Student: The target is the anti-sigma factor antagonist from Eubacteriales, possibly a single domain of it: MLELQTIVKGTDRMIELIGELDIATVDKFKTSVEEARQGATALILNMEKLSFVDSTGVGGLLNVIKSLKNDNIDVKIRNLSAEVYEVFDLLGLPMLLGREVFEQRE

The starting nanobody is: EVQLVESGGGLVQPGGSLRLSCTASGMISDINVMGWYRQAPGNQRELAATITVFGVTEYADSVKGRFTISRDKNTVYLQMNSLKPEDTAVYYCHLVALVRRLSLADYWGQGTQVTVSS

Predicted structure:
């Protein structure tokens, strides 16, 4: 299950991801991003409450972020748990997306 | 159970080439990294090359430009060109895979000997 909450402030967007990003939820995620990006110059994916990913979810995330960057929308991932970041790091996502996409955390 | 089957090692003269392969079998998550580590006598096992399911590669400085890692599904290959005596080692296939929720497990092959000698 994935719940998505979007906060709009001017041309900035924040999408909070709550739950799991996987084969069952990736289309819901893509749809939410498509709606939120309209009129946006910056988009933040807040992953504080993201508890699980699978390869399909990660693949969808990669495609979404690349699409946002191609449209010159500044995209950031914020508040990753250590466990989810370890999976992202294992798969080489910082190299694929650019390390600047990942905001620093403790 | 997950098993790694290596092949391609052997004896070669300096400047020669070898191609290693390793196939991972069993139930393996699509979230994984495969690669090769090597261990020469008296040394610690060290990274040679890795490749993720998204094609991200990493190489040890000592092999850059000479070794090329590639993969096809659960089979990983290491093309080793311009081999030097210093490349003599046992080469181990390595797999790191997601085994459930956010847990990772390591798997190792038995190793294949590569010997570079006149």

Tutor: All the structures and binding changes here are a computational model's predictions, not measurements.

Student: Numbering the nanobody straight along its chain, what do F54H and L104F do together?

Tutor: That design is far inferior by the score, with no reliable bound structure. In the parent, the binder's Phe54 in CDR2 lies against the target's Val58, Leu62, Leu91, Leu93 and Leu96, while Leu104 in CDR3 rests on target Glu86 and Leu90. Histidine may be too polar for that greasy patch, or phenylalanine too bulky at 104; the pair cannot tell us which.

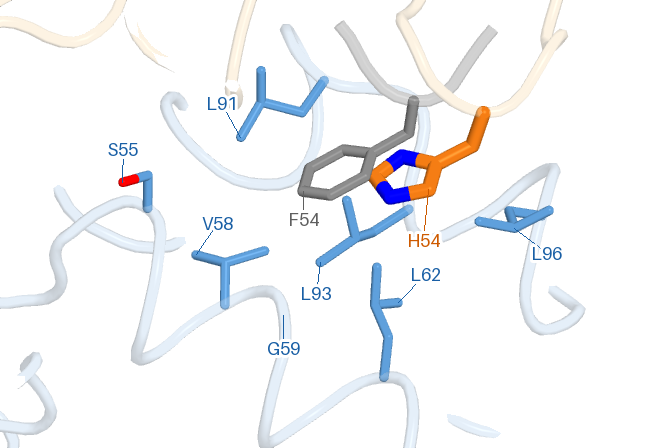
F54H beside target Val58, Leu62, Leu91, Leu93 and Leu96, with the old side chain gray, the new one orange and target residues blue. Throughout, dashed lines are the polar contacts of just the one model drawn; only those that persist from model to model count as bonds in the text.

Student: What about D30N in CDR1?

Tutor: The score is essentially unchanged, so the parent stays. Asn30 hydrogen-bonds to target Ser55 as Asp30 does, and the binder's Leu102 picks up target Val84. The negative charge seems unnecessary here.

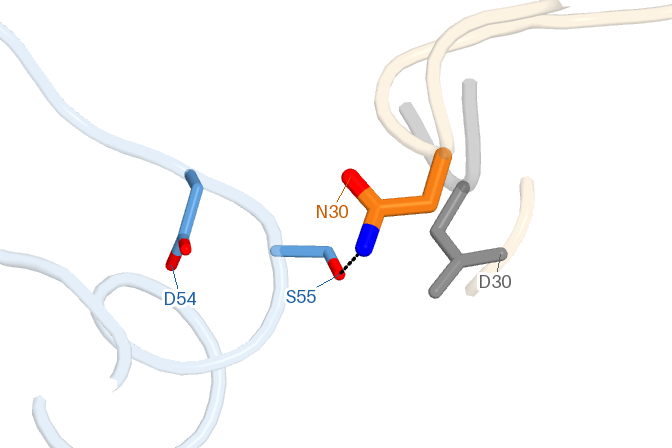
D30N near target Asp54 and Ser55.

Student: And next door, I31R?

Tutor: It is far inferior by the score. The parent's Ile31 nestles against target Asp54, Ser55 and Leu91, but with arginine the model cannot settle on a complex. Despite the nearby aspartate, a long, charged side chain probably does not fit this partly hydrophobic spot.

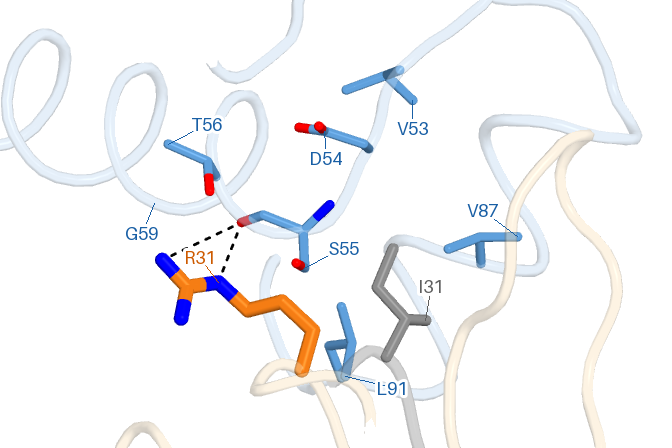
I31R among target residues including Asp54, Ser55 and Leu91.

Student: How does T52S with R101Y fare?

Tutor: By the score, the pair is inferior. In CDR2, Ser52 keeps threonine's packing on target Leu91 and its hydrogen bond to that backbone. In CDR3, Tyr101 only grazes target Ser51, whereas Arg101 forms a salt bridge with target Glu20 and leans on target Phe52. The binder's Phe54 also leaves target Leu62, Leu93 and Leu96 and meets Ser55, while its Leu102 reaches Ser51. The poorer hydrophobic packing may matter, but I cannot assign it to either edit.

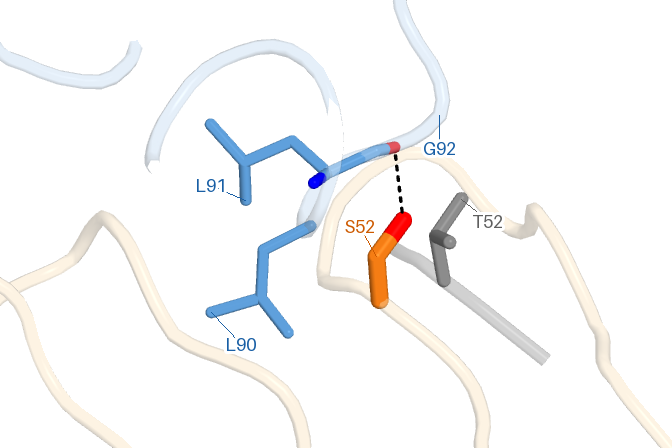
T52S beside target Leu90, Leu91 and Gly92.

Student: What does L104T do?

Tutor: It scores about level with the parent and is not kept. Thr104 just brushes target Leu90, giving up leucine's packing there and on Glu86, while the binder's Phe54 gains target Gly59. A full leucine appears dispensable.

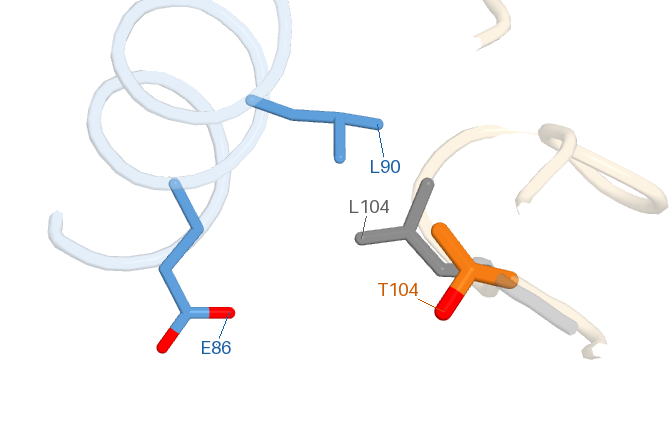
L104T near target Glu86 and Leu90.

Student: Suppose we combine F54N and V96L.

Tutor: The result is far inferior by the score, and its placement on the target is uncertain. Asparagine replaces the ring on the target's leucine patch, and leucine enlarges the CDR3 valine that touches target Leu90. Losing the ring is a plausible cause, though this design does not separate the edits.

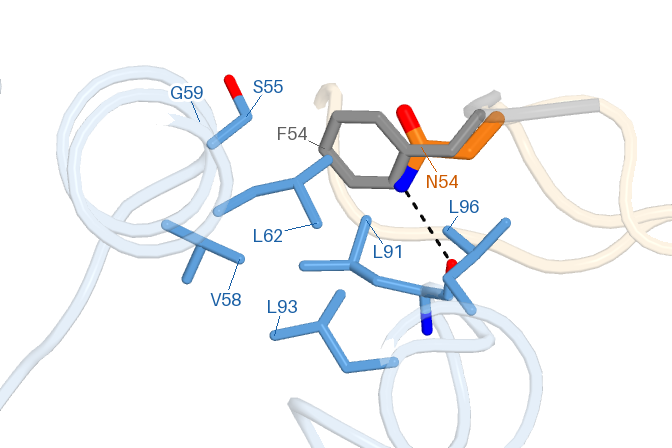
F54N facing target Val58, Leu62, Leu91, Leu93 and Leu96.

Student: What happens with S103P in CDR3?

Tutor: The design is inferior by the score. Neither serine nor proline holds a lasting contact with the target, yet the binder's Phe54 loses target Leu93 and Leu96. Proline restricts the backbone, so it may reshape CDR3 and shift how the whole nanobody sits.

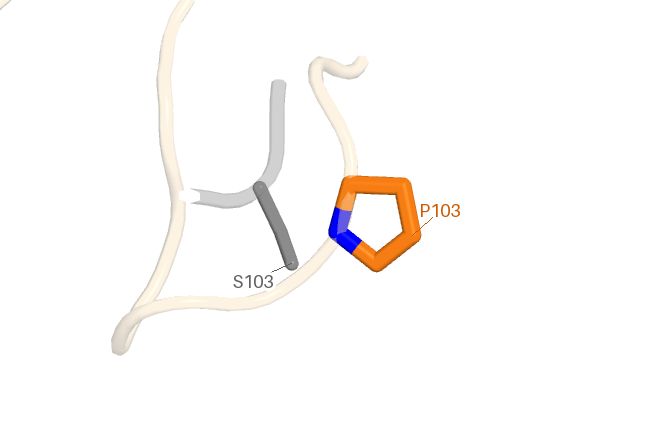
S103P, with no target residue close enough to be drawn.

Student: And F54Y?

Tutor: The score hardly moves, and Phe54 stays. Tyrosine covers the same target residues: Val58, Leu62, Leu91, Leu93 and Leu96. The patch seems to tolerate a hydroxyl when the large aromatic ring remains.

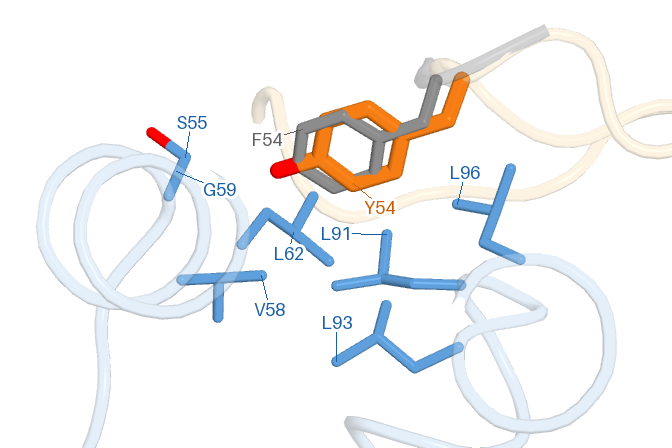
F54Y against target Val58, Leu62, Leu91, Leu93 and Leu96.

Student: How about V33F in CDR1?

Tutor: That one comes out far inferior by the score, without a trustworthy complex. The parent's Val33 sits against target Leu90. Phenylalanine is hydrophobic too, so the likely problem is size: the ring may hold the surfaces apart.

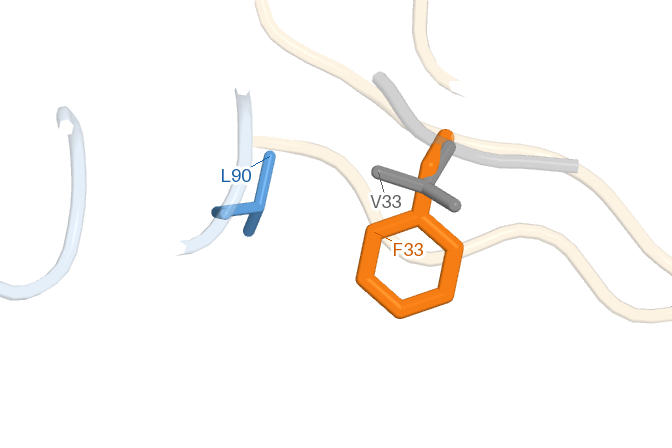
V33F next to target Leu90.

Student: What does F54V give?

Tutor: An inferior design by the score. Val54 reaches only target Leu96, losing Val58, Leu62, Leu91 and Leu93. Valine suits the chemistry of the patch but is apparently too short to span it.

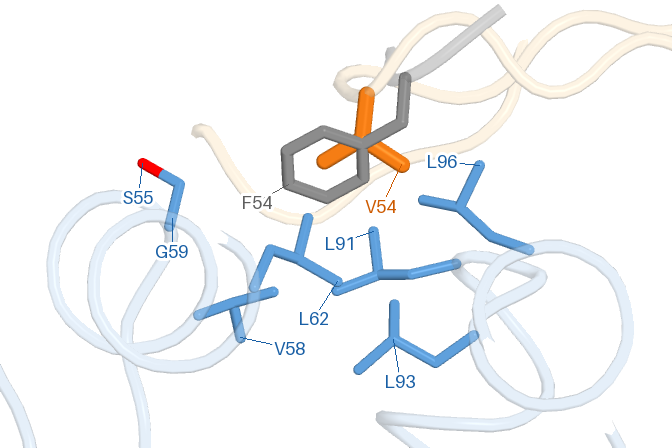
F54V with target Leu96 and nearby Val58, Leu62, Leu91 and Leu93.

Student: And R101K?

Tutor: It is on a par with the parent, which we keep. Lysine, also long and positive, preserves the salt bridge to target Glu20 and the packing on target Phe52. The binder's Phe54 slips off target Leu96 at no evident cost.

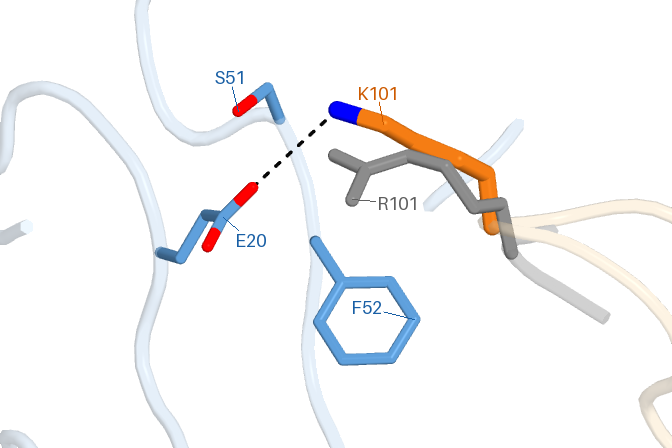
R101K near target Glu20, Ser51 and Phe52.

Student: What comes of L104S?

Tutor: By the score it is inferior. Ser104 has no stable contact with the target, where leucine lies on Glu86 and Leu90. Since threonine is tolerated and still skims Leu90, a little nonpolar bulk may be what this position needs.

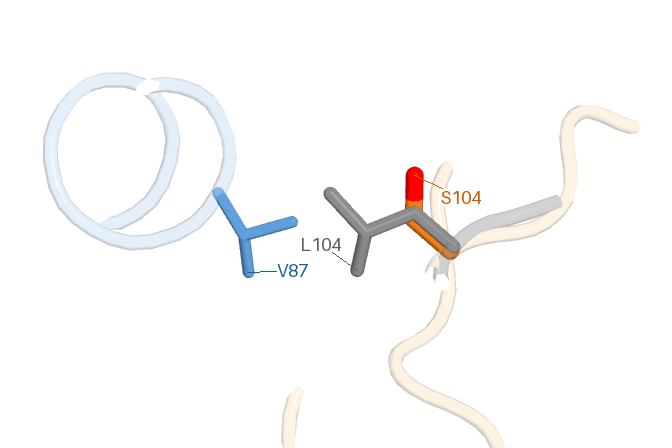
L104S near target Val87, with the old binder laid onto the new pose.

Student: Take D30V together with R101Y.

Tutor: They are far inferior by the score, and no dependable binding arrangement emerges. Valine cannot make Asp30's side-chain hydrogen bond to target Ser55, and tyrosine cannot make Arg101's salt bridge to target Glu20. The earlier design containing R101Y still docks, which casts suspicion on D30V or the combination, but neither edit is isolated.

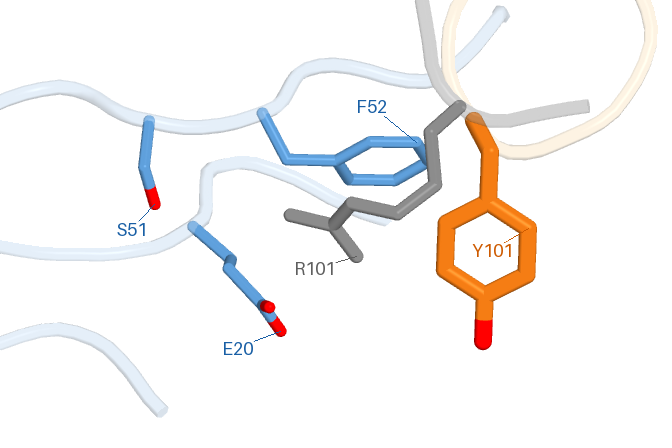
R101Y beside target Glu20, Ser51 and Phe52.

Student: What about F54N alone?

Tutor: It is far inferior by the score, again with no credible complex. So this edit is enough to account for its earlier result with V96L. A small polar amide is presumably a poor cover for the target's valine and leucines.

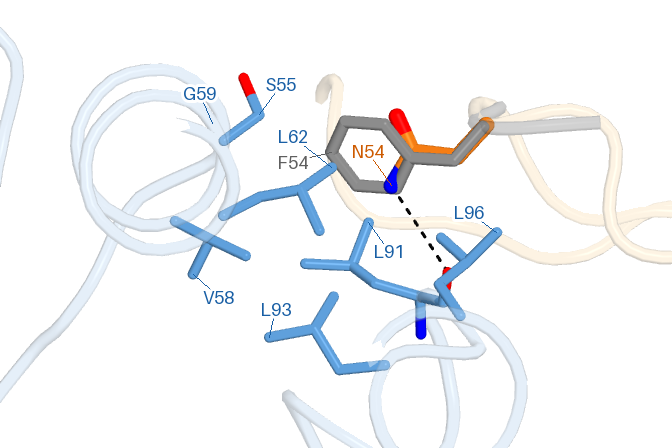
F54N near target Val58, Leu62, Leu91, Leu93 and Leu96.

Student: How do I31V and L98Q do together?

Tutor: This design is superior by the score and becomes the parent. The shorter Val31 retains contact with target Asp54, Ser55 and Leu91. In CDR3, Leu98 only skims target Val53 and Val87, whereas Gln98 hydrogen-bonds to the backbone of Val53. The binder's Leu102 also gains target Val84. An amide satisfying a backbone group in the target's loop could explain the gain, but the credit belongs to the pair.

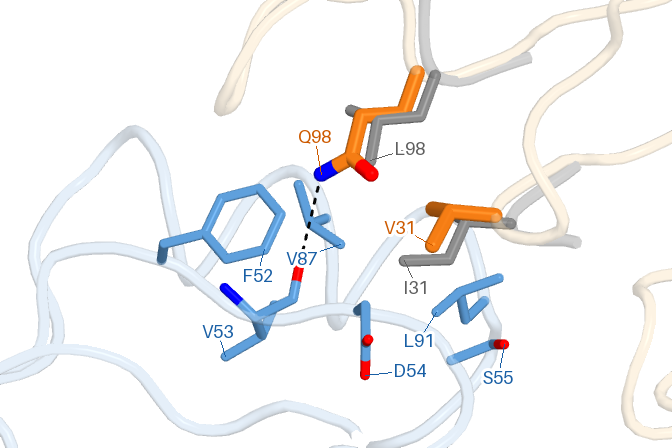
I31V and L98Q with target Phe52, Val53, Asp54, Ser55, Val87 and Leu91.

Student: From that parent, what does D30Y do?

Tutor: It proves inferior by the score. In this parent Asp30 has only a faint contact with target Ser55, and the same is true of Tyr30, so the contacts do not explain the drop.

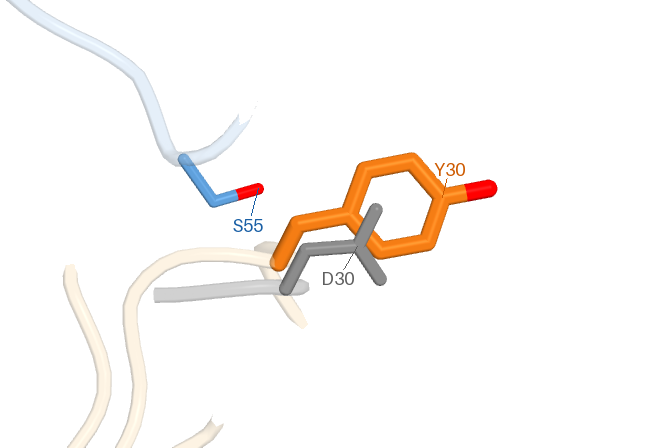
D30Y near target Ser55.

Student: And R101G?

Tutor: The score stays about the same, and we retain Arg101. Glycine loses the salt bridge to target Glu20 and makes only glancing contact with target Phe52. That bridge apparently adds little in this parent, which cautions against blaming its loss for the R101Y results.

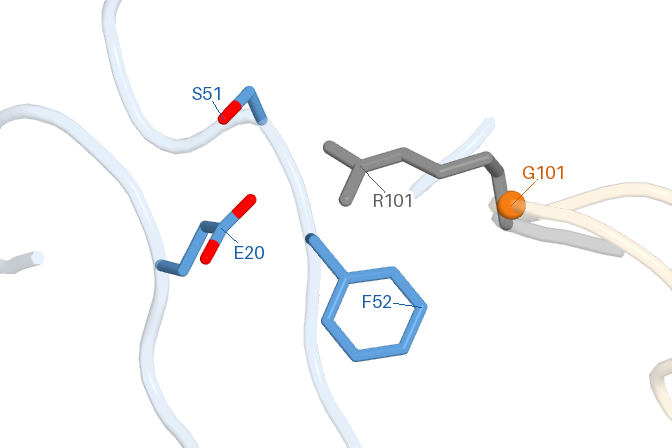
R101G near target Glu20, Ser51 and Phe52.

Student: What about V96R?

Tutor: By the score it is superior, so it is carried forward. Arg96 keeps valine's packing on target Leu90 and adds a salt bridge to target Glu86. Arginine probably suits this stretch of helix because its hydrocarbon stem can lie on the leucine while its charged tip reaches the glutamate.

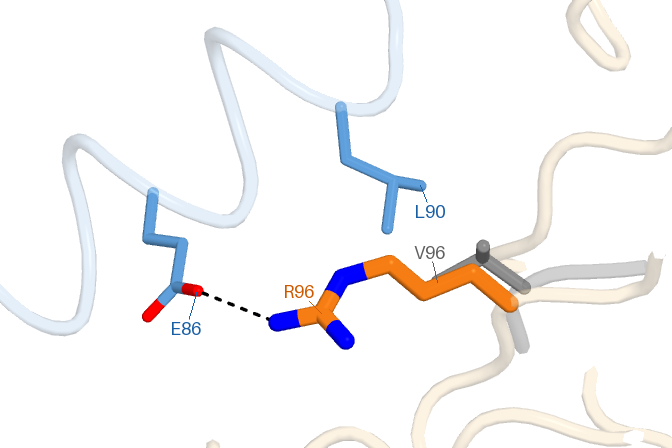
V96R with target Glu86 and Leu90.

Student: And T52N?

Tutor: It is level with the new parent by the score and is not adopted. Asn52 keeps threonine's packing and backbone hydrogen bond at target Leu91 and adds a bond to the backbone of Leu90, while the binder's Phe54 loses target Gly59. An extra hydrogen bond need not raise predicted affinity, perhaps because the polar groups must give up water to form it.

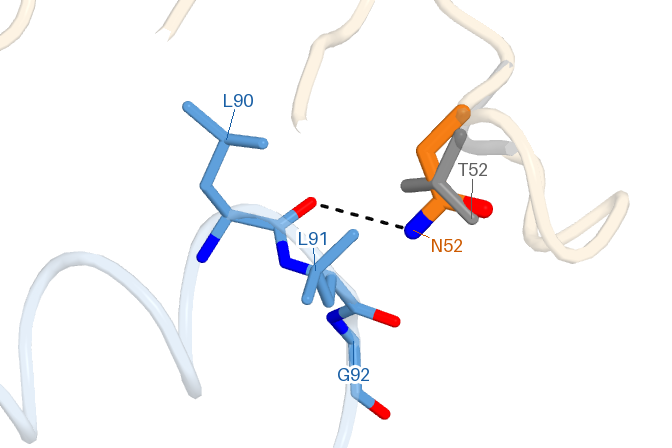
T52N beside target Leu90, Leu91 and Gly92.

Student: Which design is best overall?

Tutor: The one carrying I31V, L98Q and V96R: EVQLVESGGGLVQPGGSLRLSCTASGMISDVNVMGWYRQAPGNQRELAATITVFGVTEYADSVKGRFTISRDKNTVYLQMNSLKPEDTAVYYCHLRAQVRRLSLADYWGQGTQVTVSS

It is far superior to the start by the score, although confidence in its predicted interface is only moderate.

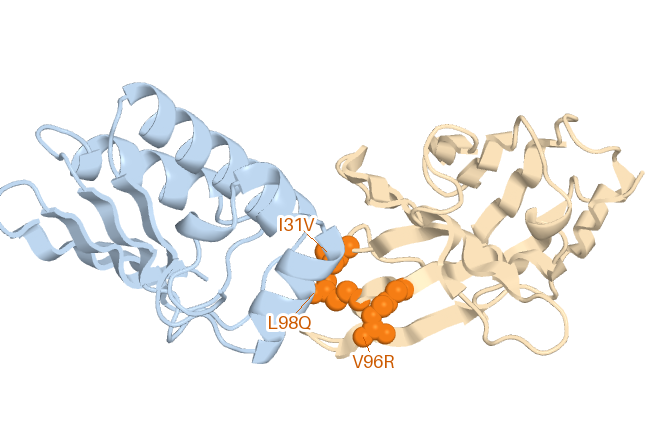
The final complex, with the target pale blue, the binder pale orange and the side chains that differ from the start as orange spheres.

Student: So what does this target want from a binder?

Tutor: The predictions favor a large aromatic residue, phenylalanine or tyrosine, at binder position 54, covering target Val58, Leu62, Leu91, Leu93 and Leu96. Beside it, the binder's Val56 lies on target Gly92, Met95 and Leu96, though it is never varied. They also favor compact hydrophobic residues at binder positions 31 and 33, against target Leu91 and Leu90, and a small polar residue at 52 bonding to the backbone of target Leu91.

In CDR3, they favor arginine at 96, pairing with target Glu86, and glutamine at 98, bonding to the backbone of target Val53, although the glutamine is only seen together with Val31. Leucine or threonine serves at 104, and 101 accepts arginine, lysine or even glycine.

They argue against valine or asparagine at binder position 54, arginine at 31, phenylalanine at 33, tyrosine at 30, proline at 103 and serine at 104.